Designing a minibinder against ribosomal protein bL25

The target is bL25, a protein of the large ribosomal subunit, from bacteria of the order Hyphomicrobiales. Its binding site spreads over helices, strands and loops, combining an acidic helix near the C-terminus with patches of nonpolar and aromatic side chains. The binder has 80 residues and meets this site with three helices.

Target sequence: MSESYTVKAELREKVGKGAARYLRRNNMVPAVIYGDKQDALPIAVPYKETFLKLHAGGFLTTVITIDVGGKQIKVLPKDYQLDVVKDTLTHVDYLRVSDRTLVTVRIPVHFENEDAAPGIKAKNGTLNVVHHDIEVHCPAEAIPEGFTLDASKLDMGDALHASDLKLPKGVSLSTDEDFVIATIVPPMSEEADEAEAGEAEDTEEK

Starting binder sequence: SKRFEEKIYRELNLLRRLIYRVKTRKSLKYARLARRIKRKIKKELYYGTKDREFARRVYDQVYANIYELNKYVKKIRRQQ

Folding the sequences together gives this model.
């Protein structure tokens, strides 16, 4: 999911009708490479490839290589513009990184063995997630793909905390606080959940 | 605002619960409901906040959840 890859990009030297026509014709999205005390480098990247990577998860946590005219530049995607109504990607910002670059990223949290937890299995409780991702500082070469926490020992009212995370070497949390990541809470009504989800405004699928 | 963010996180937990039920009960009803909540969250982020960093963070979580949902749905349909 978070495997590094290489993107072939084209240098953008001009703006205007010709540049826009070229991007439209070649199914490309405008982007910029910045940072490392160098001038911003406007480029274009393949739309379809980038859109698919964005929707696979881990886009903002995967260091990649951009090949621009044979020059390979190591970058971390830091930002993007998405038209949520049309679900189209319109721009991407890439930060130049090196092995020594410290980055701040948010790492997703996953939970294992929920159905074995006494609070869930025996008492019909629900895992309530307070922090779905965790902000960390780490070298660009050592960005975690995700954190996994074992819920198997949690009973009603128990919690998983920041101190329960298994941090890889070189990775630190952005805060010293031992914050709550998830708790086991009393059962959630299936009828209430269905009603709330059923009341959600919907787009016709015709 | 902090109230808006709390609403979004509550809805993310609902999304997570619905997907858990797809996994454990093999029920495509809950998959439909999960997709409705996904659309609700996306619409709320688009219209309800100017905090683009928060919105992108939530979009990433939503997309990751839907990716997992799609895997479960494919598995269920193959077994039917």
């Amino acid at each position: 999911m978070s495997e590094s890859y290489t993107v072939k990009a084209e240098l953008r030297e001009k703006v205007g009708k010709g540049a826009a026509r070229y991007l439209r014709r070649n199914n490309m999205v405008p982007a910029v490479i910045y940072g490392d005390k160098q001038d911003a480098l406007p480029i274009a990247v393949p739309y379809k490839e980038t859109f698919l990577k964005l929707h696979a998860g881990g886009f903002l946590t995967t260091v990649i290589t951009i090949d621009v005219g044979g020059k390979q530049i190591k970058v971390l995607p830091k930002d993007y513009q998405l038209d949520v109504v049309k679900d189209t990607l319109t721009h991407v910002d890439y930060l130049r990184v090196s092995d020594r670059t410290l980055v701040t990223v948010r790492i997703p949290v996953h939970f294992e063995n929920e159905d074995a937890a006494p609070g869930i299995k025996a008492k019909n409780g629900t895992l309530n997630v307070v922090h779905h991702d965790i902000e960390v500082h780490c070298p660009a070469e050592a960005i975690p793909e995700g954190f996994t926490l074992d819920a198997s020992k949690l009973d009603m009212g128990d919690a998983l905390h920041a101190s329960d995370l298994k941090l890889p070497k070189g990775v630190s949390l952005s805060t010293d606080e031992d914050f709550v990541i998830a708790t086991i809470v009393p059962p959630m009504s299936e009828e209430a959940d269905e009603a709330e989800a059923g009341e959600a405004e919907d787009t016709e699928e015709k | 605002s902090k109230r808006f963010e709390e609403k979004i996180y509550r809805e993310l937990n609902l999304l997570r619960r619905l997907i858990y039920r797809v996994k454990t009960r093999k029920s495509l009803k809950y998959a439909r409901l999960a997709r409705r909540i996904k659309r609700k969250i996306k619409k709320e982020l688009y219209y309800g906040t100017k905090d683009r960093e928060f919105a992108r963070r939530v979009y990433d979580q939503v997309y990751a959840n839907i990716y997992e949902l799609n895997k479960y749905v494919k598995k269920i349909r193959r077994q039917q």

All structures and binding effects described here come from computation, and none has been measured in a laboratory. Each trial introduces mutations into the template, the best binder so far, and is judged against it.

Trial 1. What follows from p.Arg57Pro/p.Tyr59His in the binder's third helix? Arg57 lies against the like-charged target Arg106, and Tyr59 rests on target Val84. Prediction: the pair is neutral, and the template stays. Pro57 still touches Arg106, while His59 only grazes target Tyr80, and binder Lys42 and Tyr46 lose contact with target Val84 and Val85, respectively. Relief of charge repulsion may offset the lost packing.

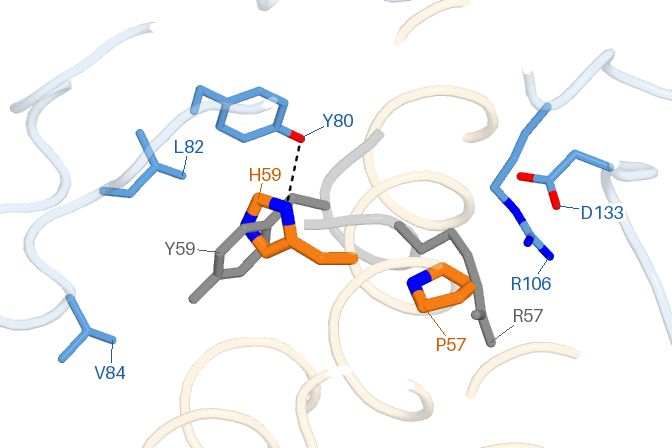
The p.Arg57Pro/p.Tyr59His mutations near target Tyr80, Val84 and Arg106, with old side chains in gray, new ones in orange and target residues in blue. These views use one predicted model apiece and draw its polar contacts as dashes; some don't hold up in repeat predictions, and the text doesn't count them.

Trial 2. How does p.Asn13Leu/p.Tyr67Glu fare? Asn13, in the first helix, touches target Val129 and hydrogen-bonds to its backbone; Tyr67, in the third, just brushes target His55. Prediction: this binder is less likely to bind, by the model, and is set aside. Its placement is too uncertain for new contacts to be read. Leucine's side chain cannot hydrogen-bond, which may matter, but either mutation could be responsible.

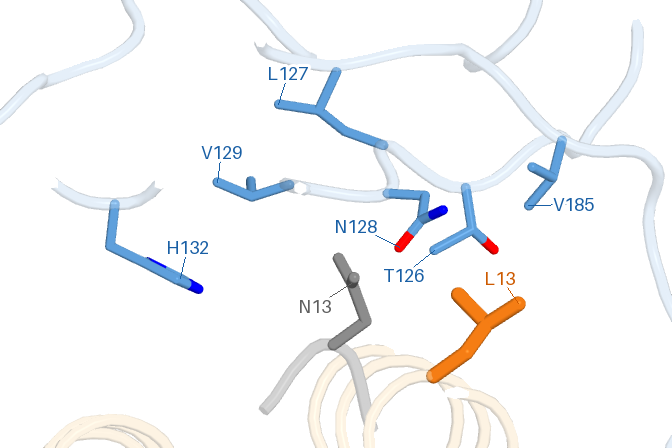
The p.Asn13Leu mutation beside target Asn128, Val129 and His132.

Trial 3. What does removing a hydroxyl group do in p.Tyr20Phe? Tyr20, in the first helix, leans on target Glu114. Prediction: the mutation is beneficial and enters the template. Phe20 keeps Glu114 and also reaches target Asp115 and Ile120, although binder Lys42 leaves target Val84. Without the polar hydroxyl, the ring probably settles more easily against nonpolar Ile120.

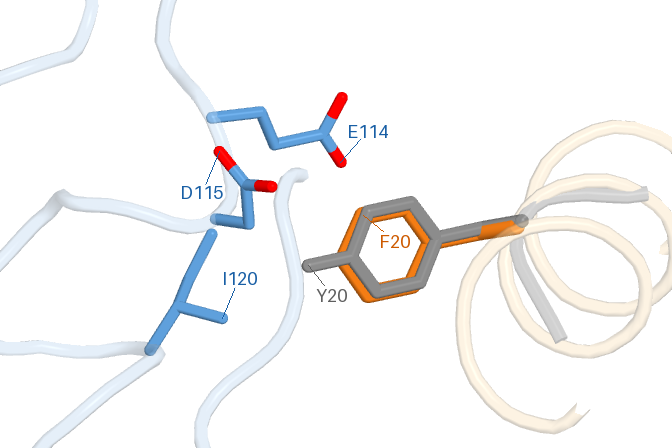
The p.Tyr20Phe mutation with target Glu114, Asp115 and Ile120.

Trial 4. What about p.Phe20Met/p.Leu33Tyr? Phe20 covers target Glu114, Asp115 and Ile120, while Leu33, in the second helix, sits on target Glu194 and Ala197. Prediction: the modelled interface deteriorates, and neither mutation is kept. Tyr33 has the same partners as leucine, but Met20 retains only Glu114. The missing ring is a plausible cause, though the two effects are not separated.

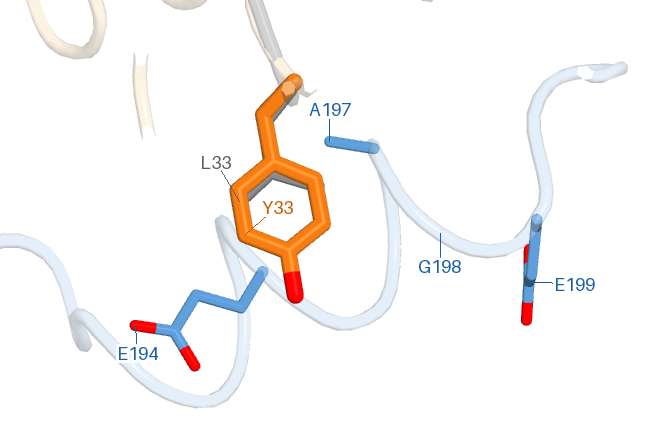
The p.Leu33Tyr mutation against target Glu194 and Ala197.

Trial 5. How does the binder respond to p.Phe20Leu alone, which puts a branched side chain in place of the ring on target Glu114, Asp115 and Ile120? Prediction: binding diminishes, so Phe20 remains. Like methionine, leucine touches only Glu114. Hydrophobicity alone seems insufficient here, and the reach and flat face of phenylalanine probably count.

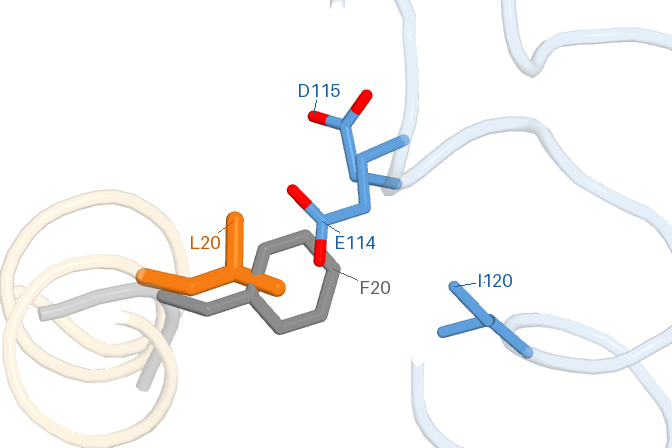
The p.Phe20Leu mutation with target Glu114, Asp115 and Ile120.

Trial 6. What happens when p.Leu18Lys/p.Arg21Thr moves a positive charge along the first helix? Leu18 hardly reaches target Ala197, whereas Arg21 lies along target Glu190 and Asp193, forming a salt bridge with the latter. Prediction: the pair destabilizes the complex and is dropped. Lys18 takes over the bridge to Asp193, but Thr21 finds no lasting partner, and binder Arg57 loses the bridge to target Asp133 that it has in this template. Replacing the charge may not make up for arginine's packing.

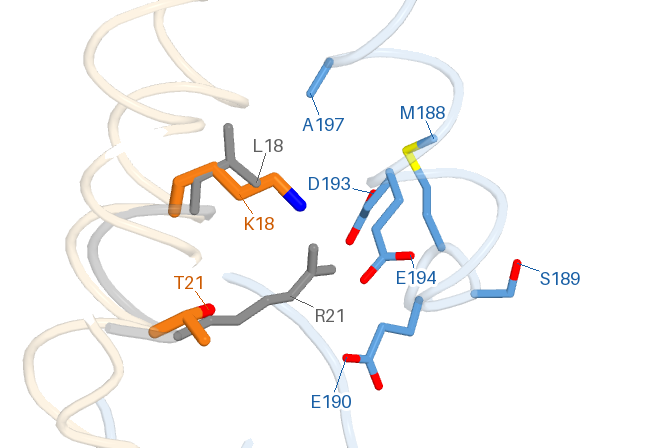
The p.Leu18Lys/p.Arg21Thr mutations facing target Glu190, Asp193 and Ala197.

Trial 7. How much do the modest chemical changes of p.Asn13Asp/p.Arg25Lys matter? In the first helix, Asn13 hydrogen-bonds to the backbone of target Val129, and Arg25 pairs with target Glu190. Prediction: the mutations are strongly deleterious, leaving the template unchanged. Lys25 preserves the salt bridge, while Asp13 abandons Val129 for a hydrogen bond to target His132. Suspicion falls on position 13, since aspartate, like leucine, lacks asparagine's hydrogen-bond-donating amide, but neither replacement is tested alone.

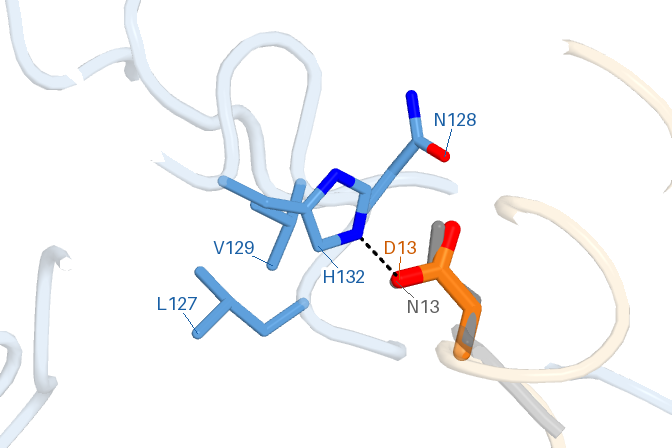
The p.Asn13Asp mutation near target Val129 and His132.

Trial 8. What is the effect of removing a charge with p.Arg57Met? In the template, Arg57 lies against positive target Arg106 and forms a salt bridge with target Asp133. Prediction: the modelled interface deteriorates, and arginine stays. Met57 touches both residues but cannot form the bridge, which may be worth more than the repulsion costs. That would fit the neutral result with proline, since the starting binder shows no such bridge to lose.

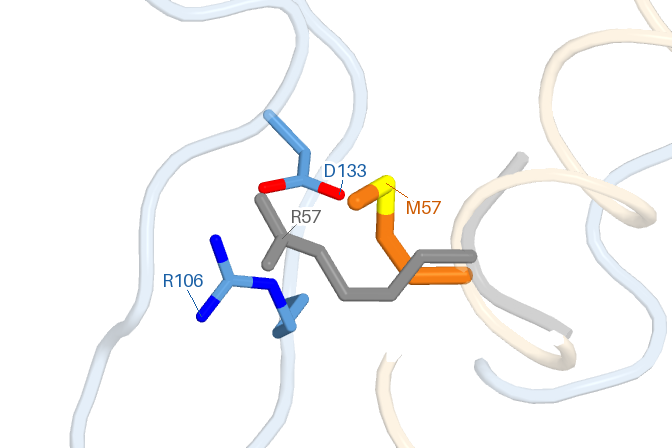
The p.Arg57Met mutation with target Arg106 and Asp133.

Trial 9. Where does p.Arg10Ala/p.Arg57Lys lead? Arg10, in the first helix, pairs with target Glu196, while Arg57 pairs with target Asp133 beside Arg106. Prediction: this binder is far less likely to bind, by the model, and is discarded. Ala10 makes no stable contact, and Lys57 stays near Arg106 without bridging to Asp133. Binder Lys40 picks up Glu196, but apparently cannot compensate for the lost arginine interactions.

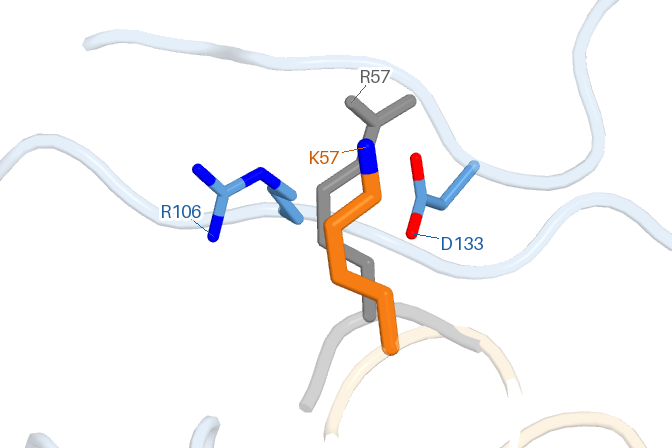
The p.Arg57Lys mutation with target Arg106 and Asp133.

Trial 10. What comes of p.Arg56Ile/p.Tyr63Phe in the third helix? Arg56 contacts target Leu60, Asp79 and Tyr80, with a salt bridge to Asp79; Tyr63 rests on target Leu54 and His55. Prediction: the pair stabilizes the complex and joins the template. Ile56 keeps the same neighbours, losing the bridge but gaining a backbone hydrogen bond to Tyr80. Phe63 adds target Tyr80 and Leu82, and binder Lys42 returns to target Val84. Less polar side chains probably suit this largely hydrophobic patch, although the credit cannot be divided.

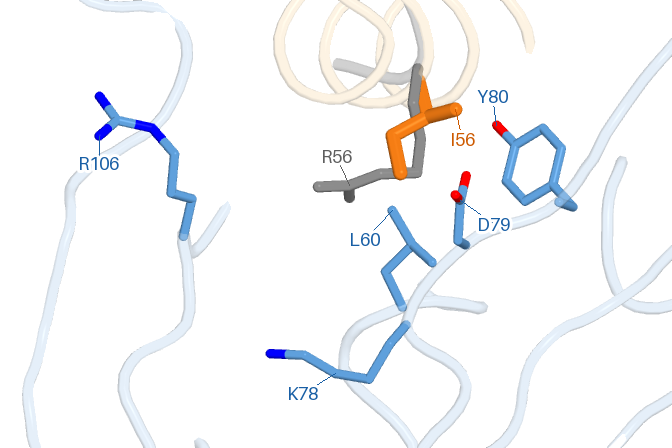
The p.Arg56Ile mutation among target Leu60, Asp79 and Tyr80.

Trial 11. What happens with p.Lys42Met/p.Gln61Ile? Lys42, in the second helix, touches target Val84 and pairs with target Asp87; Gln61, in the third, lies on target His132 and hydrogen-bonds to its backbone. Prediction: together they boost binding, and both are carried forward. Met42 and Ile61 give up the polar bonds but stay on Val84 and His132. Elsewhere, binder Arg39 gains a bridge to target Glu201, binder Asp60 replaces Ile56 against target Leu60, and binder Asn13 loses its packing on target Val129. Nonpolar groups may be cheaper to bury here, though neither mutation is isolated.

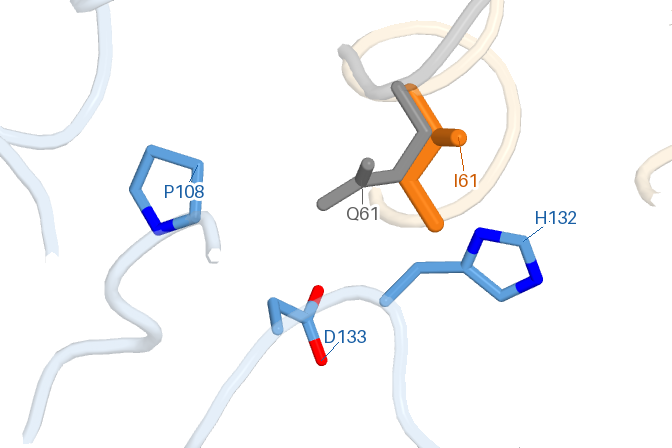
The p.Gln61Ile mutation near target Pro108, His132 and Asp133.

Trial 12. How does the target receive the added positive charges of p.Phe20Arg/p.Tyr59Arg? Phe20 covers target Glu114, Asp115 and Ile120, and Tyr59 now spans target Tyr80, Leu82 and Val84. Prediction: binding diminishes, so both rings are retained. Arg20 forms salt bridges with Glu114 and Asp115 but misses Ile120, while Arg59 trades its packing for a hydrogen bond to Tyr80. Binder Tyr9 and Tyr46 also lose contacts. The new polar bonds seem a poor exchange for aromatic packing.

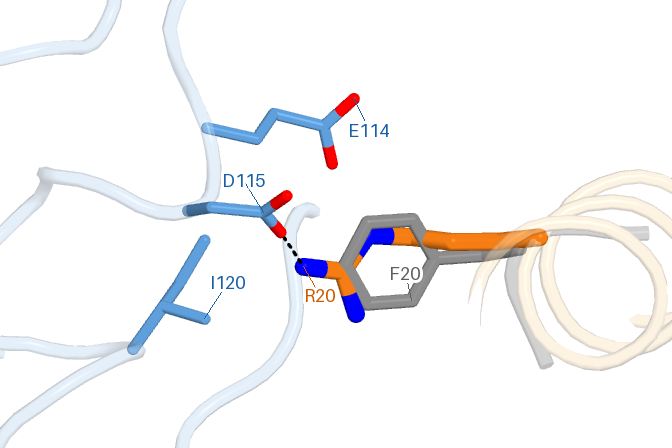
The p.Phe20Arg mutation with target Glu114, Asp115 and Ile120.

Trial 13. Does the position of a branch matter in p.Leu33Ile? Leu33 lies on Glu194 and Ala197 of the target's acidic helix. Prediction: the mutation is neutral, and the template keeps leucine. Ile33 holds Glu194 but not Ala197, and binder Arg21 and Arg39 each shed an interaction with the same helix. The contacts do not explain why these losses cost so little.

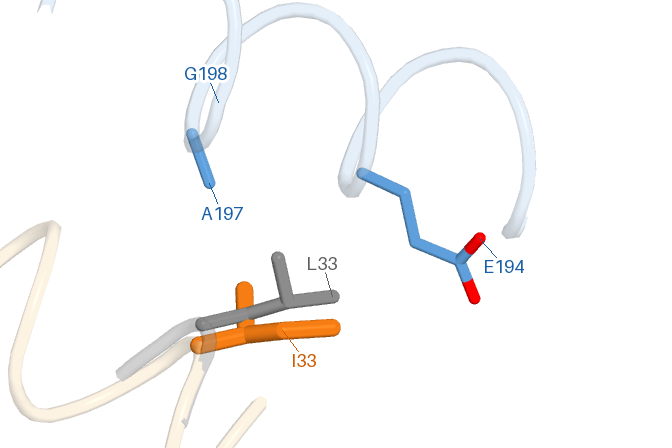
The p.Leu33Ile mutation beside target Glu194 and Ala197.

Trial 14. What results from p.Tyr30Lys/p.Phe63Met? Tyr30, in the second helix, touches and hydrogen-bonds to target Glu194; Phe63 nestles among target Leu54, His55, Tyr80 and Leu82. Prediction: the pair greatly destabilizes the complex and is not adopted. Lys30 forms a salt bridge with Glu194, but binder Lys29 loses its own, and Met63 merely skims His55. The vacated hydrophobic patch is a likely cause, though position 30 may contribute.

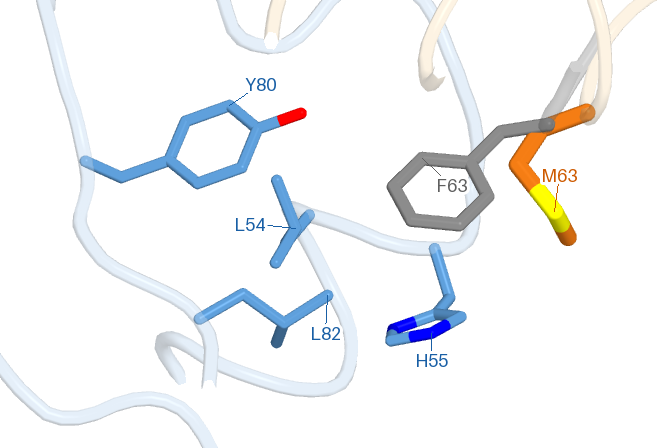
The p.Phe63Met mutation among target Leu54, His55, Tyr80 and Leu82.

Trial 15. What does p.Met42Leu/p.Tyr59Arg do? Both original residues touch target Val84, and Tyr59 also covers target Tyr80 and Leu82. Prediction: the pair is deleterious, and the template stands. Leu42 stays on Val84. Arg59 hydrogen-bonds to Tyr80 and lies against it and Leu82, but leaves Val84, while binder Phe63 loses Tyr80. A charged side chain may fit this patch poorly, as trial 12 also suggests, but Arg59 is never tested alone.

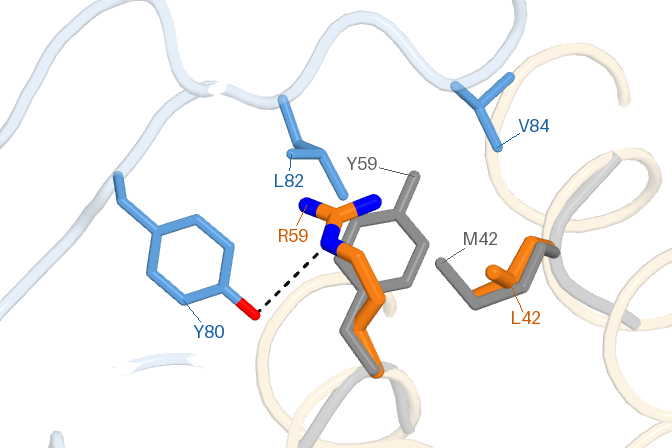
The p.Met42Leu/p.Tyr59Arg mutations near target Tyr80, Leu82 and Val84.

The best design overall comes from trial 11 and carries p.Tyr20Phe/p.Lys42Met/p.Arg56Ile/p.Gln61Ile/p.Tyr63Phe. It is far more likely to bind than the starting design, by the model, and its interface is predicted with confidence.

Final binder sequence: SKRFEEKIYRELNLLRRLIFRVKTRKSLKYARLARRIKRKIMKELYYGTKDREFAIRVYDIVFANIYELNKYVKKIRRQQ

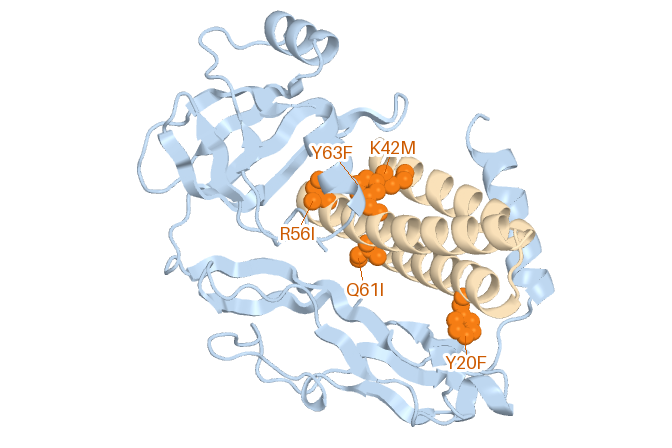
The whole final complex, with the target in pale blue, the binder in pale orange and side chains that differ from the start as orange spheres.

What does this target want from a binder? The predictions favor aromatic rings on its nonpolar patches: Phe20 reaching target Ile120, Phe63 among target Leu54, His55, Tyr80 and Leu82, and Tyr59 alongside. They also favor nonpolar side chains at binder positions 42, 56 and 61, against target Val84, Tyr80 and His132, respectively. Only the preferences at positions 20 and 57 rest on single mutations that change the outcome; the others come from pairs.

Among polar contacts, the predictions favor keeping binder Asn13 at the backbone of target Val129, Arg57 at target Asp133, and Arg10 and Arg21 facing the acidic helix, where position 33 accepts leucine or isoleucine. They argue against shortening those arginines, removing the amide at position 13, or replacing the rings at positions 20, 59 and 63 with aliphatic or charged side chains, even when the exchange creates a salt bridge.